# Editing a minibinder against ribosome-binding factor A

Target, ribosome-binding factor A from Dehalococcoides mccartyi: MSRRIKKLNQLFRADISALLQKEIRDPRLDTLLSVNEVDISEDMRHANVYVSHLAGDEHKDEILAALNAAAGFFRTEIAKKTDIRYMPVFHFVWDITIERGVRLNTLIDQVIHHQPED

Starting design, a 93-residue minibinder: DKEKLEKYKELLVEIYKEFREYVKEFEKKENSLDTLKENLKIMKKFKKKLKKIIKENPTDDDEAEKMENILLNQVNVFIRYLAKKIEKAKEQQ

The two are predicted to dock like this:
């Protein structure tokens, strides 16, 4: 991954986060949404935007539907700030990085420590 | 080494569990303005402690770096959420 793309990933993450906090008025999209990572494709035509909600996954489908319906708005607003030849299309995806780690550790702990000391 | 990295990842998972439990408990109860201000102070101290832990455990492992960034971002999201609730509570006084 080029240094340019890594910097763009960080910039897009911050810009999308700011737009979510200040510009979005959809009631499905509240301030407990976290934009965790942006991953621009190698050809720069697509970017996966990884999100999660601090209160849990209960409204995951509604949140993703709202975010992806607003993808054009995010693309347009960020294009105003960014000097690149082609702005990637954004795809919002639910982030399970830490949740995946938590689940695996729990299963491992239960198998290894059938009778844990204290 | 691999054992130190694994222990560090386990620590990040435990910090995440603690943080998520704190958010869940906060959401269950009604908080006064004074309680909201105290929770904000607690979360700012938690953020400082988290940053110190990250600095003391330098790593180039991709998964650990993602976990660090996600955790910091989520703590920042909750700090902003608390600040917003405090402002709203002041307007209703």

The target site comprised strand residues L33 to E37, Y50, S52 and H53, loops around L32, L54 and D95, and helical residues including R13, Q21 and T97 to N105. The binder faced it with helices 1 and 3. All structures and outcomes here were computed, and none came from an assay.

Each trial started from the running best. Edited residues belong to the binder, and the residues they contact belong to the target.

## Trial 1: N69R, L71Q, N73L

On helix 3, N69 had no steady contact, L71 grazed target I98, and N73 grazed R13 and S34 to N36. Predicted binding favored the variant by a wide margin, and it became the running best.

R69 hydrogen-bonded to the N36 backbone, Q71 packed on I98, and L73 on R13 and N36. Binder R20 also gained a salt bridge with target D57. Turning marginal positions into real contacts probably helped, though no edit was isolated.

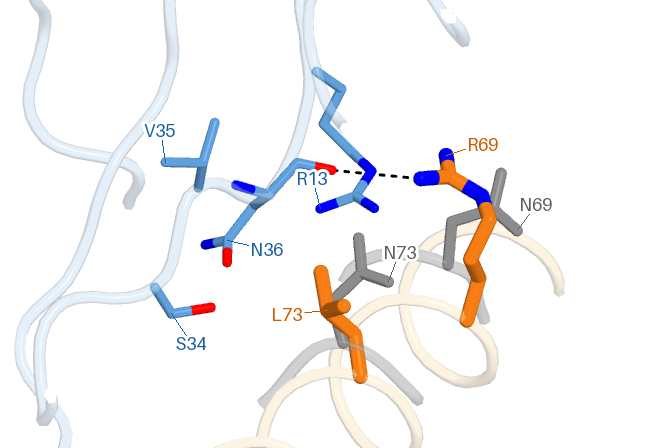
N73L and N69R beside target R13 and S34 to N36, with old side chains gray, new ones orange and target residues blue. These views use one predicted model apiece and draw its polar contacts as dashes; only those that persist from model to model count as bonds in the text.

## Trial 2: F19Y, K66S, R69I

F19, on helix 1, packed on target L54. K66 paired with E37 and rested on T97 near the like-charged R100, while R69 bonded to the N36 backbone. The variant's predicted grip was far looser.

No reliable pose emerged. Removing positive charge near E37, or adding a hydroxyl beside L54, could have been responsible.

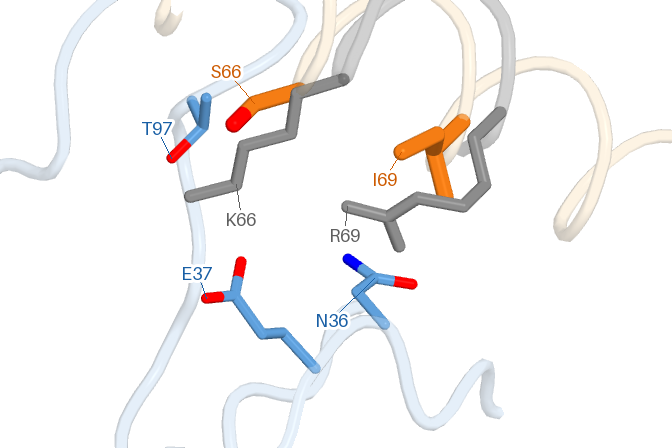
K66S and R69I with target N36, E37 and T97.

## Trial 3: Y16D, Q74N, F78L

Y16, on helix 1, packed on target I98 and E99 and hydrogen-bonded to E99. On helix 3, Q74 bonded to S52 and touched L54, and F78 covered L32 and L54. This sequence was predicted to bind much more loosely.

D16 and L78 only brushed their partners, and N74 kept L54 but lost S52. The smaller side chains probably fell short of the surface.

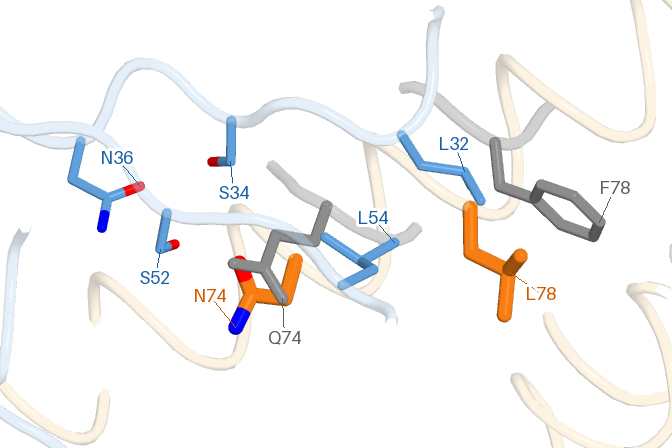
Q74N and F78L with target L32, S34, N36, S52 and L54.

## Trial 4: R20F, Q71R

R20, on helix 1, bonded to the target's L54 backbone and formed salt bridges with D57 and E99. Q71 packed on I98. The edits pushed predicted binding downward.

F20 merely rested on G56, and R71 hardly reached I98. A phenyl ring cannot pair with carboxylates, which may explain the drop.

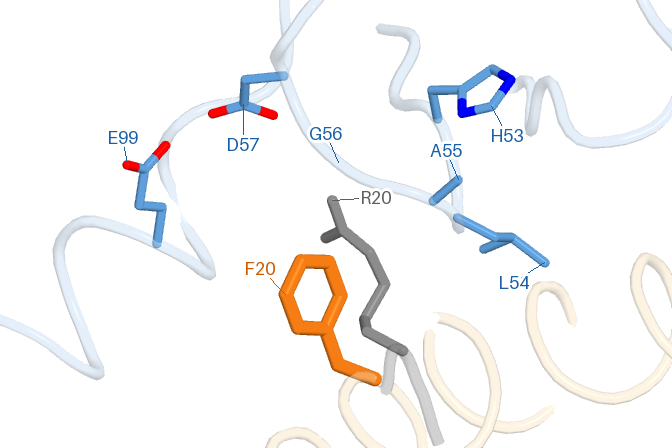
R20F with target H53 to D57 and E99.

## Trial 5: E27D, E63P, V77E

E27, on helix 1, lay against target L32. On helix 3, E63 grazed G101, and V77 packed on L32, S34 and L54. Modelled binding moved sharply downward.

D27 kept L32, P63 had no steady partner, and E77 formed a salt bridge with R13 and a hydrogen bond to S34. Lost leucine packing, or proline disturbing the helix, may have outweighed those gains.

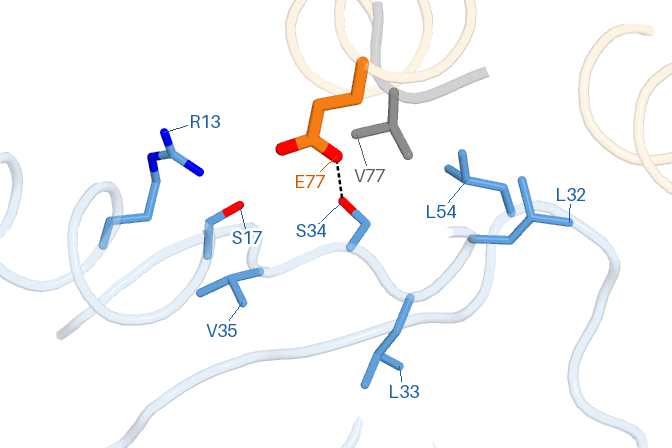
V77E with target R13, L32 to V35 and L54.

## Trial 6: E10K, E63S

E10, on helix 1, barely reached target N105, and E63 barely reached G101. With these edits, the binder was expected to bind about as tightly, and the running best stayed.

Neither new residue made a steady contact, suggesting that both positions were peripheral.

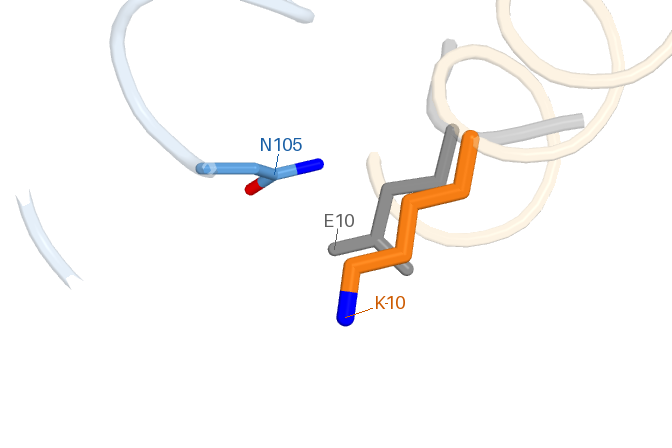
E10K with target N105.

## Trial 7: F19W, F78E, K84S

F19 packed on target L54, F78 on L32 and L54, and K84, on helix 3, hydrogen-bonded to Q21. In predicted binding, the running best held a large advantage.

The variant had no dependable pose. A carboxylate against the leucines was a plausible cause, as was crowding by tryptophan.

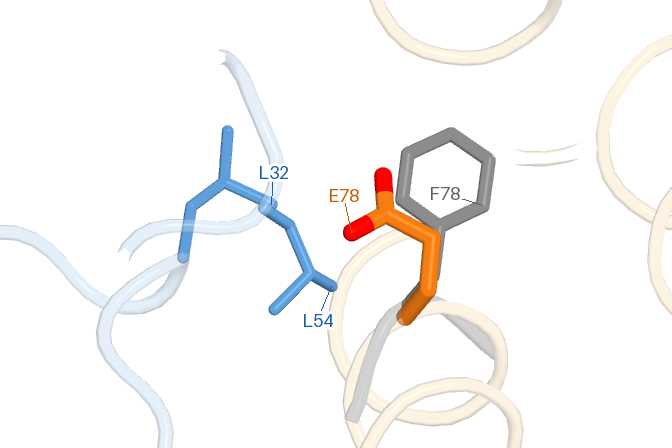
F78E with target L32 and L54, the variant laid onto the earlier design's pose.

## Trial 8: K66R, V77Q

K66 paired with target E37 and touched T97, while V77 sat on L32, S34 and L54. The variant's predicted grip was tighter, and it became the running best.

R66 formed salt bridges with E37 and D95 and hydrogen-bonded to T97. Q77 bonded to the T31 and L33 backbone while still packing on S34 and L54. Binder Q74 added bonds to S34 and N36, although Y16 lost target E99. The richer polar network, helped by arginine's broad charged tip, probably accounted for the gain.

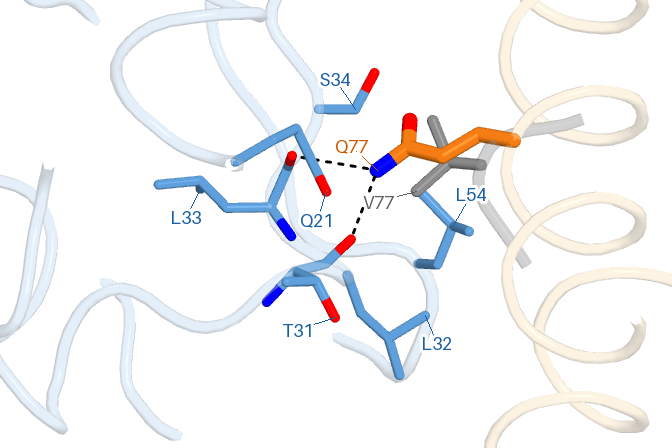
V77Q with target Q21, T31 to S34 and L54.

## Trial 9: V23S, E27D, Q77N

V23, on helix 1, packed on target L54 and A55, and E27 on L32. Q77 bonded to the T31 and L33 backbone and touched S34 and L54. This sequence was predicted to bind far more loosely.

S23 kept only L54, D27 lost steady contact, and N77 kept only its L33 bond. Binder R20 also lost target D57. Shorter side chains seemingly left the leucine patch poorly covered.

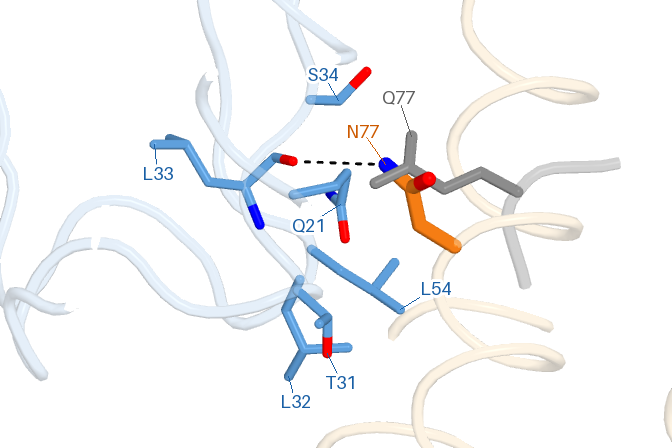
Q77N with target Q21, T31 to S34 and L54.

## Trial 10: R20E, Q74S, Q77F

R20 engaged the target's H53 backbone, G56 and D57. Q74 bonded to S34, N36 and S52, and Q77 to the T31 and L33 backbone. The edits lowered predicted binding.

E20 kept only G56, S74 scarcely touched L54, and F77 packed on T31 to L33 and L54. The ring's packing apparently could not offset the lost polar bonds and a negative charge near D57.

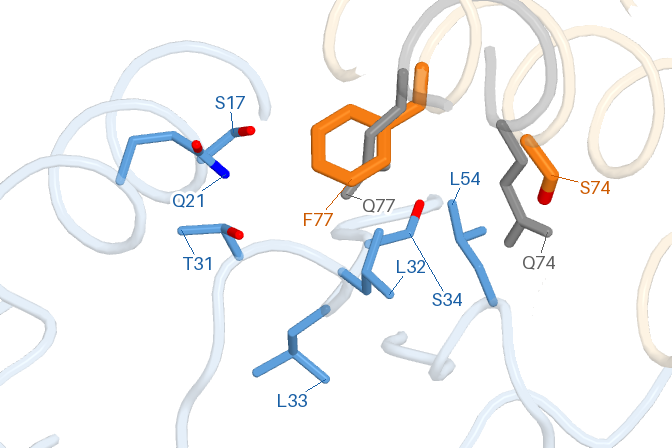
Q77F and Q74S with target Q21, T31 to S34 and L54.

## Trial 11: K24R, R69K

K24, on helix 1, grazed target A55, and R69 by now only brushed N36 and E37. Modelled binding moved neither clearly up nor down, so the running best stayed.

R24 bonded to the A55 backbone, and K69 had no steady partner. Both swaps preserved charge at the rim, where an exposed hydrogen bond may add little.

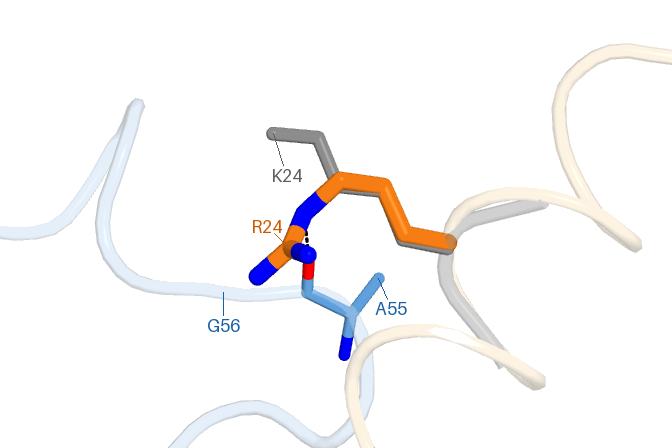
K24R with target A55 and G56.

## Trial 12: Y16T, R69E

Y16 packed on target I98, and R69 lightly touched N36 and E37. With these edits, the binder was expected to bind less tightly.

T16 still reached I98, E69 made no steady contact, and binder R20 lost its bond to target H53. Repulsion between E69 and target E37, or losing the tyrosine ring, may have contributed.

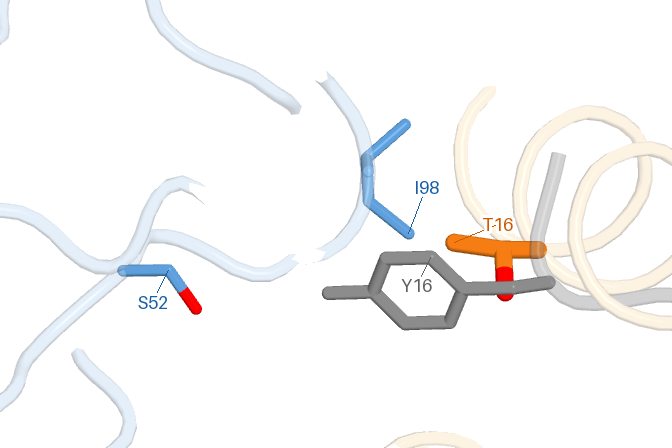
Y16T with target S52 and I98.

## Trial 13: F19L, R66W, Q74K

F19 packed on target L54, R66 engaged E37, D95 and T97, and Q74 bonded to S34, N36 and S52. Predicted binding strongly favored the running best.

No trustworthy pose was found. Tryptophan cannot form salt bridges and lysine cannot accept hydrogen bonds, so both polar clusters may have failed, though F19L could also have mattered.

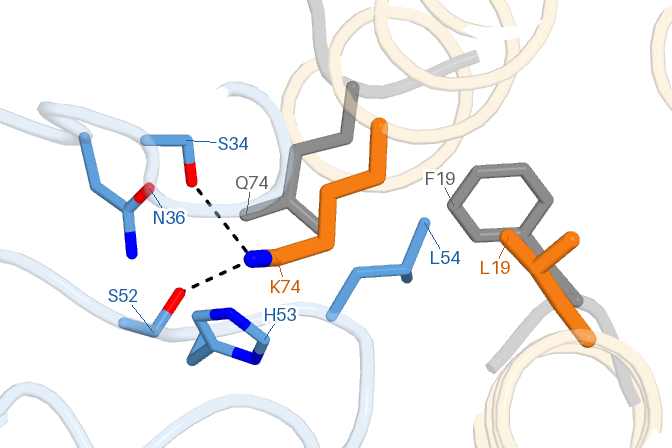
Q74K and F19L with target S34, N36 and S52 to L54.

## Trial 14: R69K, Q77M

R69 grazed target N36 and E37. Q77 bonded to the T31 and L33 backbone and packed on S34 and L54. The variant's predicted grip was about the same, and it was not carried forward.

K69 had no steady contact, while M77 kept the packing without the hydrogen bonds. Those bonds thus seemed dispensable given a flexible side chain of similar reach.

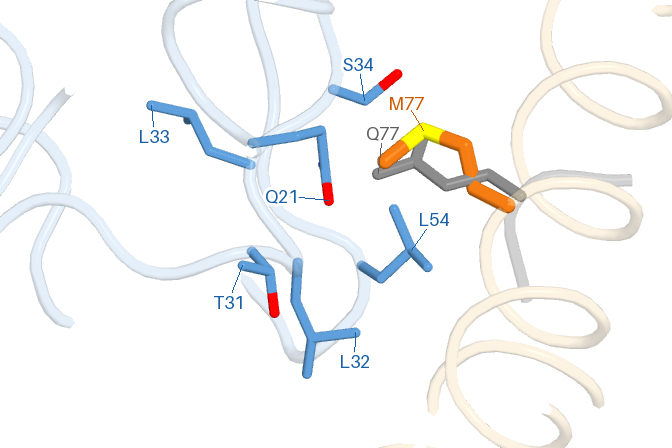
Q77M with target Q21, T31 to S34 and L54.

## Trial 15: E63Q, I70L, Q77Y

E63 had no steady partner, I70 packed on target N36, and Q77 engaged T31, L33, S34 and L54. This sequence was predicted to bind much more loosely.

Q63 grazed T97 and G101, and L70 added I98. Y77 bonded to Q21 and the T31 backbone and packed on L32 and L54. However, binder Q74 lost target S34 and N36, perhaps because the ring or L70 shifted helix 3.

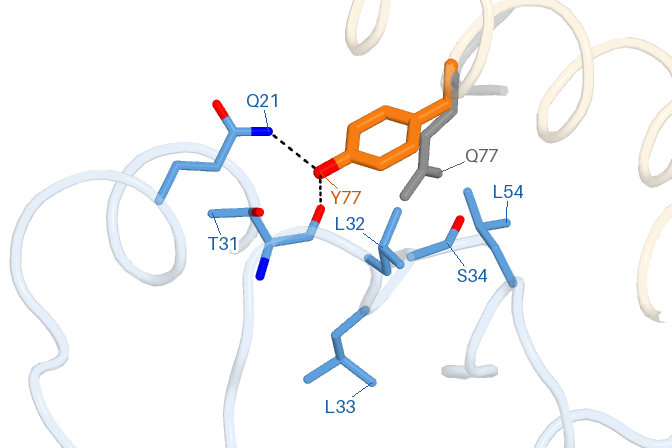
Q77Y with target Q21, T31 to S34 and L54.

## Trial 16: E10Y, K24E

E10 had no steady contact, and K24 grazed target A55. The edits pushed predicted binding downward.

Y10 packed on N105, and E24 still brushed A55. The contacts did not explain the drop, although a new negative charge near target D57 was a possible cause.

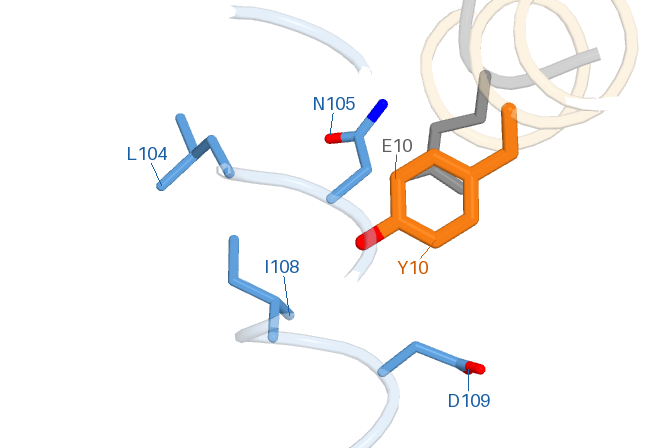
E10Y with target L104, N105, I108 and D109.

## The final design

The overall best came from trial 8 and carried K66R, N69R, L71Q, N73L and V77Q. Its modelled interface was confident, and its predicted binding was far better than the starting design's.

Final sequence: DKEKLEKYKELLVEIYKEFREYVKEFEKKENSLDTLKENLKIMKKFKKKLKKIIKENPTDDDEAERMERIQLLQVNQFIRYLAKKIEKAKEQQ

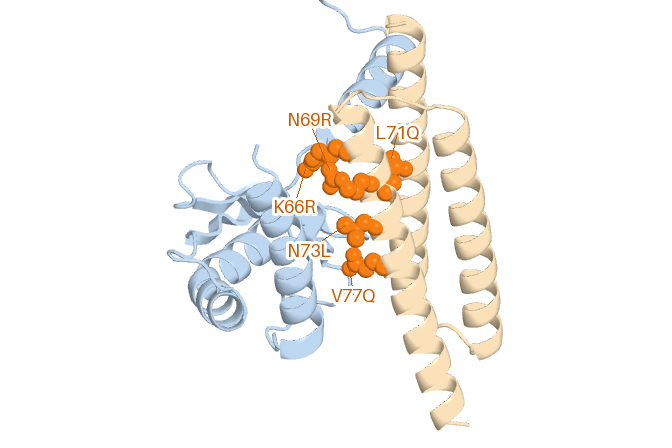
The final complex, with the target pale blue, the binder pale orange and side chains that differ from the start as orange spheres.

## What this target wants

Because edits always came in groups, preferences at single positions remain inferences. The predictions favored hydrophobic cover for target L32 and L54, supplied by binder F19, V23, F78 and Y81, with Y16 on target I98 and L73 on R13. Every variant that altered F19 lacked a reliable pose.

Around that patch, they favored long polar side chains: arginine at binder 20 for target D57, arginine at 66 for E37 and D95, and glutamine at 74 for S34, N36 and S52. At binder 77, glutamine and methionine fared alike, whereas variants with glutamate, asparagine or an aromatic ring fared worse.

The predictions disfavored shortening the central side chains, putting charge against the leucines, and placing acidic residues at binder 20, 24 or 69, near the target's own carboxylates.